User: How can a nanobody grip helices where greasy side chains lie among charged ones, many of them acidic? The target is a HEAT repeat protein from Sphaerimonospora: MAIQKGIGLVAELAEHAGEVNIRGSCIELLGDAGEAEEVIRRFSIRLASENDPSVRADLAAAMAAAAIRVEESAERTAELCADLLADESAAVRFRVARVLLRARPTGVDLEHAESVLDTAYSEVRRTGGFRDEYA

The starting nanobody, numbered sequentially along its chain, is: QVQLVESGGGLVRPGGSLRLSCAASGSISIIFGAGWYRQAPGKQRELVARISSSNGTEYADSVKGRFTISRDNAKNAVYLQMNSLKPEDTAVYYCNALDLLTGLNLYWGQGTQVTVSS

Structure prediction before any mutation:
């Protein structure tokens, strides 16, 4: 109960905090600890209209982390993660691949995730826009 | 009640073209992403093409340069333009779509047969 009240406050900050780092940290916390299907639903809505690559990467990484926690929906998780691995933004692809390779969930094509990670890293480095995403 | 319906399959000679369509019936939104898969007899289902929520695309190596995935969000539809068809492309083609907004569901179509033969 106290965790659920804290999750509500974290969701409010993830959406409205003025500082980008606070929003990103709150998004990450929701991915790890929020109610998984609600996190997926909320962040899919935000992702549909979000254009900032850094915020898209935060949202996508949180969605992947939350989806992994829902074991009974493994096919949905695999398709969701495959979709995020095909995102237009190299930052999104990199962050999601990293989540998958760390968690190593069953049902996800980890060889594909490795290939995507390498390609996305090279693409970001070539453009000179690589950012430290903190582990 | 929500269904994905594929159309456009058929018999075509090598070198020919087909355009597959996948439309959602009901109130599903293909806001997040969609894909085309195929399954030949005795083989596992394989990805052919994917289009993401950001319109990023991914293609199987065997179809790159010949197939193009696209979508029309206003019509809630996904398309696969297949050019320079080969006998190896013969399969049942399935579309899928993620609806993460209303029901958190992955939907699959029932499939459409594509046969490339002399």
């Amino acid at each position: 109960m106290a965790i659920q009240k804290g999750i509500g406050l974290v969701a409010e900050l993830a959406e409205h905090a003025g500082e980008v780092n606070i929003r990103g940290s709150c998004i990450e916390l929701l991915g790890d600890a929020g109610e998984a299907e609600e996190v997926i639903r909320r962040f899919s809505i935000r992702l549909a209209s979000e254009n900032d690559p850094s915020v898209r990467a935060d949202l996508a990484a949180a969605m992947a982390a939350a989806a992994i926690r829902v074991e009974e929906s493994a096919e949905r998780t695999a398709e969701l993660c495959a979709d995020l691995l095909a995102d237009e933004s190299a930052a999104v692809r990199f962050r999601v691949a990293r989540v998958l390779l760390r968690a190593r969930p069953t049902g996800v094509d980890l060889e594909h995730a490795e290939s995507v990670l390498d390609t996305a890293y090279s693409e970001v480095r070539r453009t000179g826009g690589f950012r430290d995403e903190y582990a | 009640q929500v269904q994905l319906v594929e159309s456009g399959g058929g018999l075509v000679r090598p070198g020919g073209s087909l355009r597959l369509s996948c439309a959602a019936s009901g109130s599903i939104s293909i806001i997040f992403g969609a894909g085309w898969y195929r399954q030949a007899p005795g083989k596992q289902r394989e990805l052919v093409a994917r289009i993401s929520s950001s319109n990023g695309t991914e293609y199987a190596d065997s179809v790159k340069g010949r197939f193009t995935i696209s979508r029309d969000n206003a019509k809630n539809a996904v398309y696969l333009q297949m050019n320079s068809l080969k006998p190896e492309d013969t399969a049942v083609y399935y579309c899928n779509a993620l609806d993460l907004l209303t029901g958190l569901n992955l939907y699959w179509g029932q499939g459409t047969q594509v046969t490339v033969s002399s």

Reply: It has to cover nonpolar patches while giving nearby charges polar partners. All structures and outcomes here are computed by a model, not measured.

User: What does p.Arg50Glu/p.Leu101Phe do to the binder?

Reply: It ranks far lower, with no reliable binding mode. In CDR2, Arg50 forms a salt bridge with target Glu79, which glutamate would probably repel. But CDR3's Leu101, against target Ile45, changes too, so the blame is unresolved.

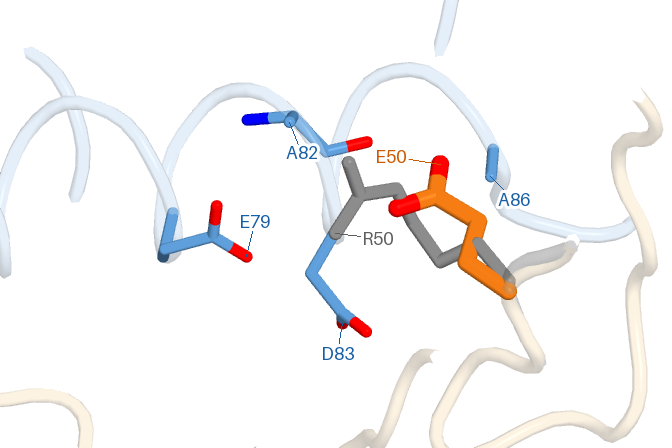
Overlay of p.Arg50Glu near target Glu79 and Ala82, with old side chains gray, new ones orange and target residues blue. The close-ups each come from a single predicted structure, whose polar contacts are dashed; some don't hold up in repeat predictions, and the text doesn't count them.

User: And p.Ser54Thr/p.Leu98Phe?

Reply: This ranks far worse and cannot be placed confidently. Ser54 in CDR2 hydrogen-bonds to target Asp87 and the Glu88 backbone, while Leu98 in CDR3 rests on target Glu79 and Leu80. Either bulkier replacement may crowd its site.

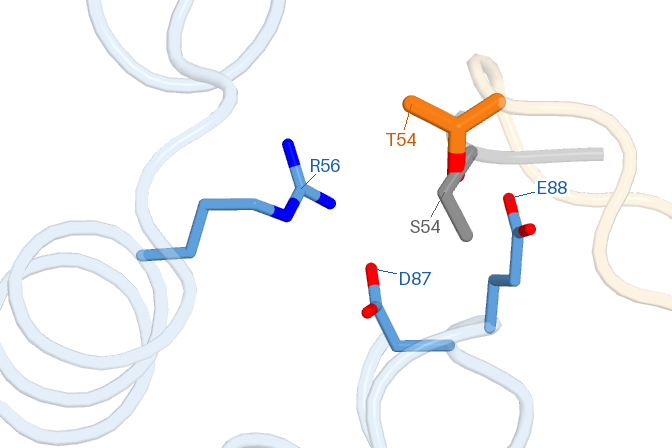
Overlay of p.Ser54Thr near target Asp87 and Glu88.

User: What about p.Phe32Asn/p.Ser53Arg/p.Leu100Gly?

Reply: It is predicted to diminish binding sharply, leaving the pose uncertain. CDR1's Phe32 covers target Leu47, Met63 and Leu80, and CDR3's Leu100 meets target Ile40 and Ser44. Both lose their hydrophobic bulk, a plausible cause, though arginine also replaces the lightly engaged Ser53.

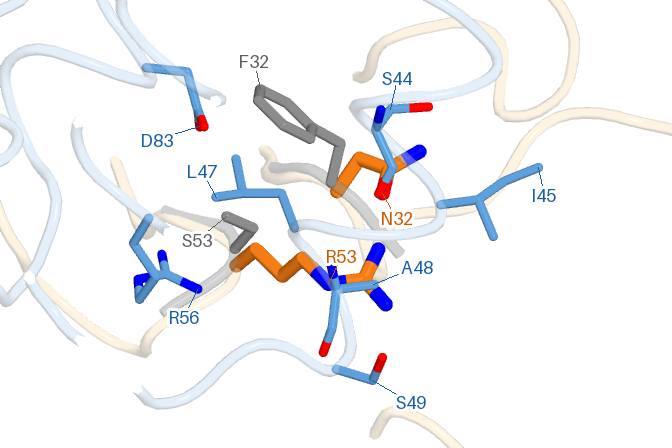
Overlay of p.Phe32Asn/p.Ser53Arg near target Ser44, Leu47 and Asp83.

User: How does p.Ser52Gln/p.Ser53Lys fare?

Reply: It ranks much lower, without a dependable pose. Ser52 in CDR2 sits against target Asp83 and Ala86, where glutamine may not fit. Lysine's separate effect is unknown.

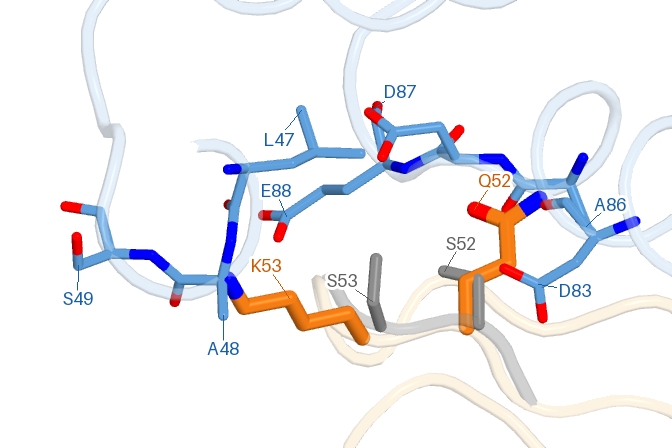
Overlay of p.Ser52Gln/p.Ser53Lys near target Asp83, Ala86 and Asp87.

User: And p.Glu58His?

Reply: It ranks higher and becomes the working design. This CDR2 position keeps its hydrogen bond to target His112 and now also lies against that residue, while binder Leu104 gains packing with target Arg76. The added contact may help.

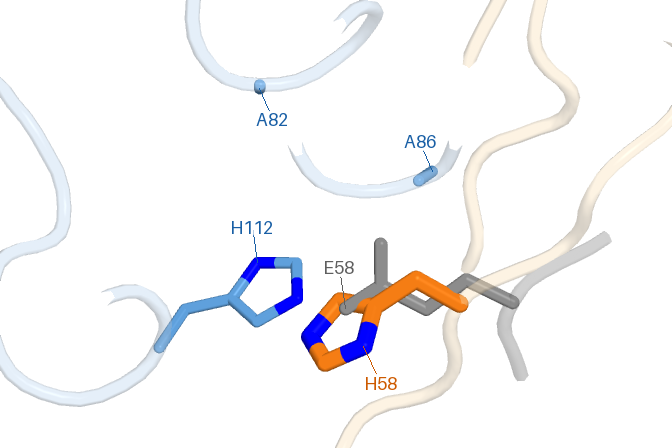
Close-up of p.Glu58His beside target His112.

User: What happens with p.Ser52Ala/p.Leu98Phe?

Reply: The design ranks far worse, and its placement is unclear. Alanine removes a hydroxyl near target Asp83, and phenylalanine adds bulk by target Leu80. Both designs carrying Phe98 drop steeply, which casts suspicion on it without isolating it.

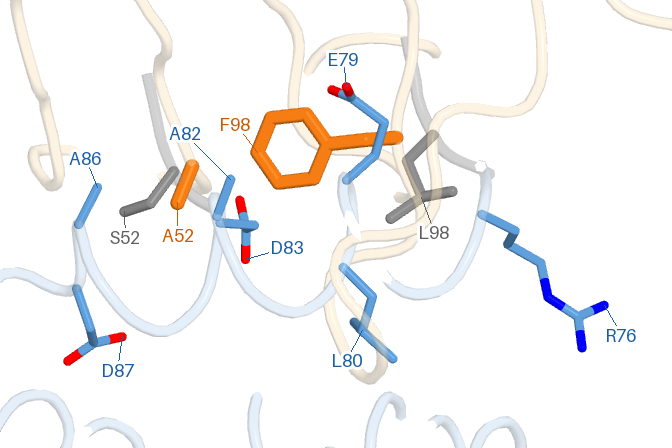
Overlay of p.Ser52Ala/p.Leu98Phe near target Leu80 and Asp83.

User: And p.Ser54Asp/p.Leu104Val/p.Leu106Pro?

Reply: These are predicted to diminish binding greatly, and no firm pose emerges. Aspartate puts negative charge beside target Asp87. Valine shortens a side chain touching target Glu37, Arg41 and Arg76, and proline may distort CDR3 where Leu106 meets target Glu75 and Glu79.

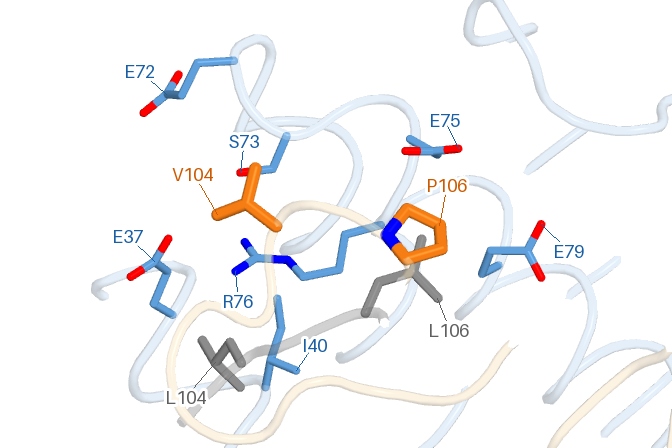
Overlay of p.Leu104Val/p.Leu106Pro near target Glu37, Glu75 and Arg76.

User: What about p.Gly56Asp/p.His58Tyr/p.Leu104Gly?

Reply: It ranks far lower, with no trustworthy pose. Gly56 in CDR2 grazes target Asp87 and Glu88, which could repel aspartate. Position 104 also loses its side chain, and the partner of target His112 grows, so the causes are entangled.

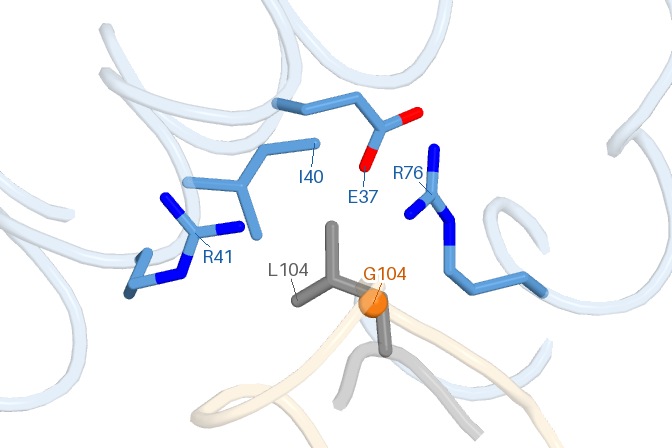
Close-up of p.Leu104Gly near target Glu37, Ile40 and Arg76.

User: And p.Arg50Trp/p.Gly56Ile/p.Leu101Gln?

Reply: This ranks much worse and has no settled pose. Tryptophan cannot keep the salt bridge to target Glu79, and glutamine offers target Ile45 a polar neighbor. Either could hide whatever Ile56 does.

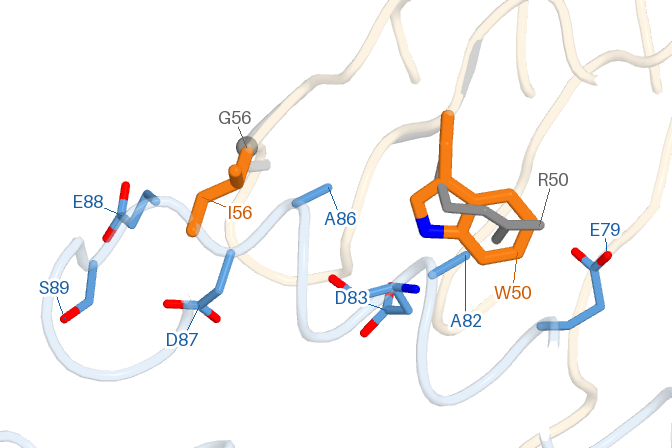
Overlay of p.Arg50Trp/p.Gly56Ile near target Glu79, Ala86 and Glu88.

User: What does p.Leu104Phe do?

Reply: It ranks lower. The ring gives up target Arg41 and reaches a hydrophobic patch of Ile40, Ala67, Val70 and Leu80. Across the interface, binder Phe32 and Ser53 lose contact with target Asp83, although Arg50 gains a salt bridge to it. Accommodating the ring may unsettle this particular design.

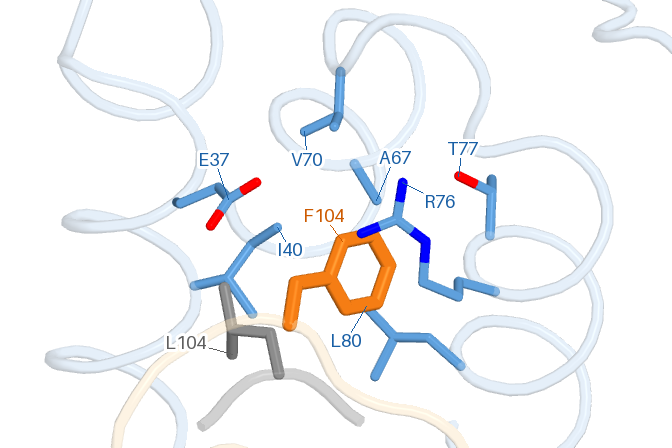
Close-up of p.Leu104Phe among target Ile40, Ala67, Val70 and Leu80.

User: And p.Ser53His/p.Gly56Ile/p.Leu104Tyr?

Reply: The trio is predicted to boost binding and becomes the working design. Where Ser53 offered only a backbone hydrogen bond, His53 adds bonds to target Asp83 and Asp87 and nestles against Leu47 and Leu84. Ile56 covers target Ala86 through Glu88, which glycine only brushed. Tyr104 enters the hydrophobic patch and hydrogen-bonds to target Thr77. No single mutation can take the credit.

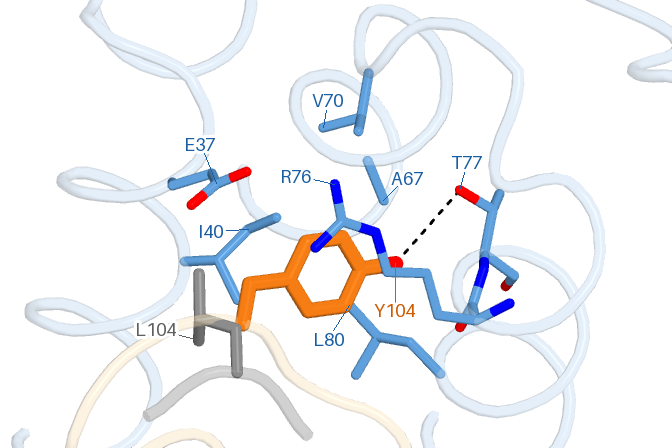
Close-up of p.Leu104Tyr near target Ile40, Val70 and Thr77.

User: How about p.Ile51Val/p.Tyr104Asn?

Reply: It ranks about level, so neither is kept. Position 51 in CDR2 only skims target Asp83 either way. Asn104 gives up most of the patch but hydrogen-bonds to target Glu37 and keeps the backbone bond to Arg76, so polar contacts may compensate.

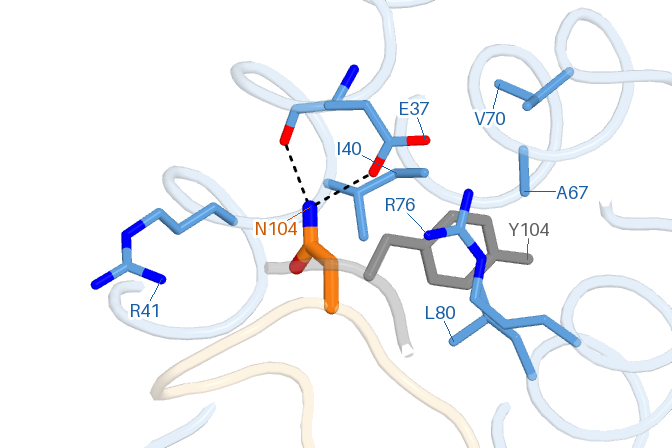
Close-up of p.Tyr104Asn near target Glu37 and Arg76.

User: And p.Ile30Lys/p.Tyr104Phe?

Reply: This ranks better, and both join the working design. Phe104 loses the bonds to target Thr77 but adds Ala67, while binder Phe32 gains target Asp83 and Leu84. Position 30 in CDR1 makes no lasting contact before or after. Since Phe104 ranked lower earlier, its value may depend on the reshaped CDR2, or Lys30 may help indirectly.

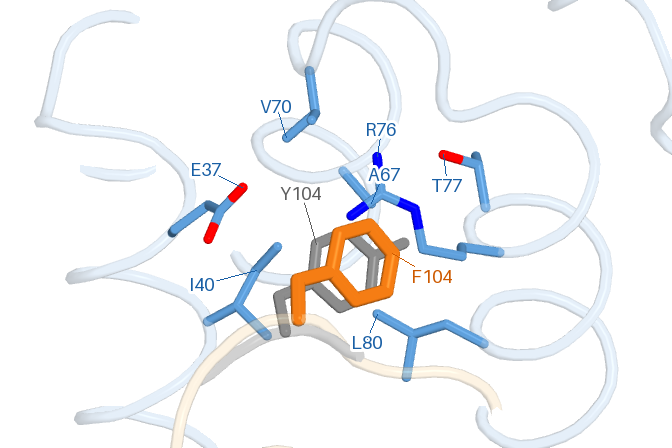
Close-up of p.Tyr104Phe near target Ala67, Val70 and Thr77.

User: What about p.Ile51Asn/p.Thr102Asn?

Reply: The ranking hardly moves, and the pair is dropped. Asn51 still just grazes target Asp83, and position 102 in CDR3 has no stable contact. Binder Ser52 loses its packing against that aspartate at no evident cost.

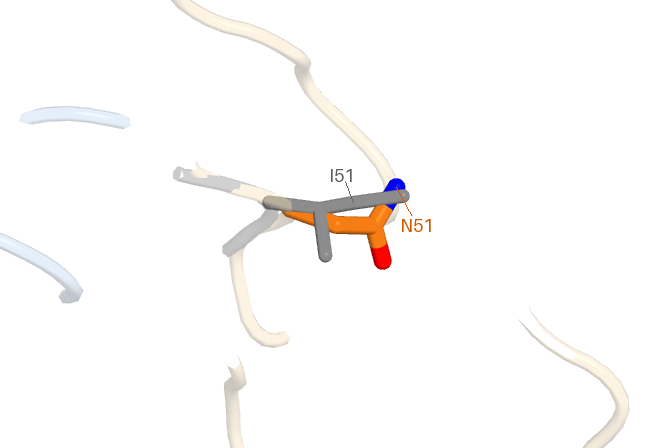
Close-up of p.Ile51Asn, with no target residue near enough to draw.

User: And p.Thr102Asn alone?

Reply: It ranks about the same and is not retained. Neither side chain steadily engages the target, which probably explains the tolerance.

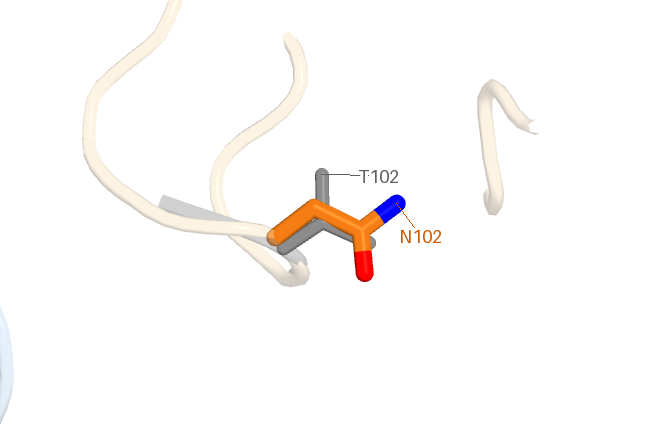
Close-up of p.Thr102Asn, with no target residue near enough to draw.

User: What does p.Phe32Leu/p.Ser54Gln do?

Reply: It ranks worse. Phe32 spans target Ser44, Leu47, Met63, Leu80, Asp83 and Leu84, whereas leucine scarcely reaches Asp83. Gln54 swaps a bond to the target's Ala86 backbone for one to Glu88, and binder Ser52 loses its contacts. The missing ring is a likely cause, though not isolated.

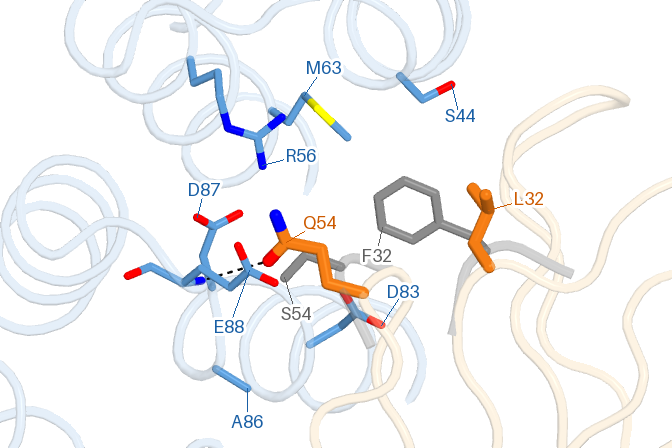
Close-up of p.Phe32Leu/p.Ser54Gln near target Met63, Asp83 and Glu88.

User: And p.His58Glu?

Reply: The ranking is essentially unchanged, so histidine stays. By now His58 has no steady contact, and glutamate merely brushes target His112. The earlier benefit seems to depend on context.

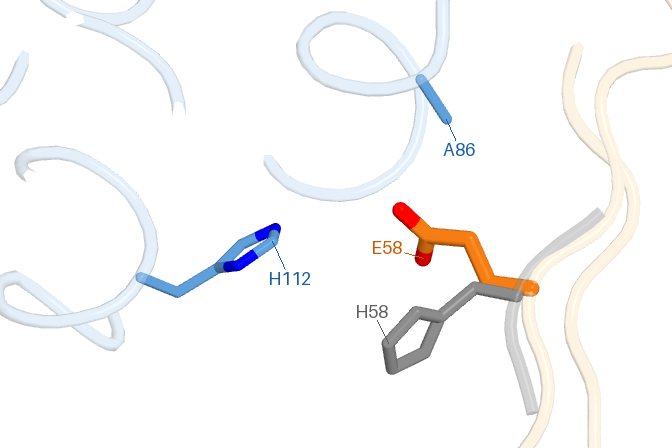
Close-up of p.His58Glu near target Ala86 and His112.

User: Which design comes out best overall?

Reply: The one carrying p.Ile30Lys/p.Ser53His/p.Gly56Ile/p.Glu58His/p.Leu104Phe ranks far higher than the start, with a confidently predicted interface: QVQLVESGGGLVRPGGSLRLSCAASGSISKIFGAGWYRQAPGKQRELVARISHSNITHYADSVKGRFTISRDNAKNAVYLQMNSLKPEDTAVYYCNALDLLTGFNLYWGQGTQVTVSS

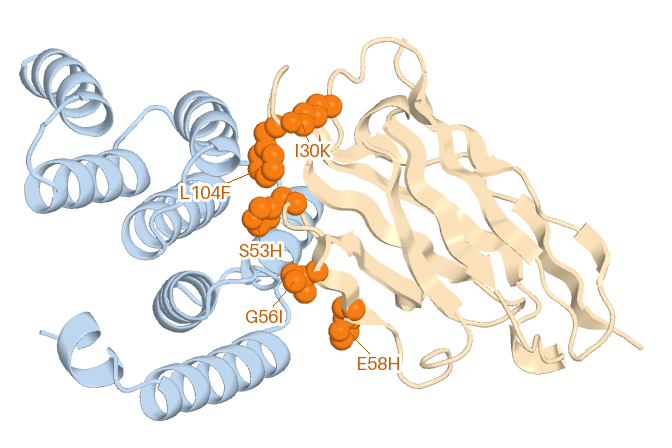
The final complex, with the target pale blue, the binder pale orange and its changed side chains as orange spheres.

User: What does this target want from a binder?

Reply: The predictions favor a hydrophobic center with polar partners around it. Binder position 32 suits an aromatic ring over target Leu47, Met63 and Leu80, supported by leucines at 98, 100, 101 and 106. Phenylalanine at 104 fills the patch by target Ile40 and Val70, but its benefit depends on context, and asparagine can rival tyrosine there.

Target Glu79 pairs with binder Arg50, Tyr37 and Asn96, and target Glu75 with framework Arg45. Along target Asp83 through Glu88, the favored combination is small serines at 52 and 54, a hydrogen-bonding histidine at 53 and isoleucine at 56. Positions 51 and 102 appear tolerant, as does 58 in the final design.

The predictions argue against replacing Arg50, shrinking Phe32, enlarging Leu98 or putting acids at 54 and 56, though each warning comes from mutations made in combination.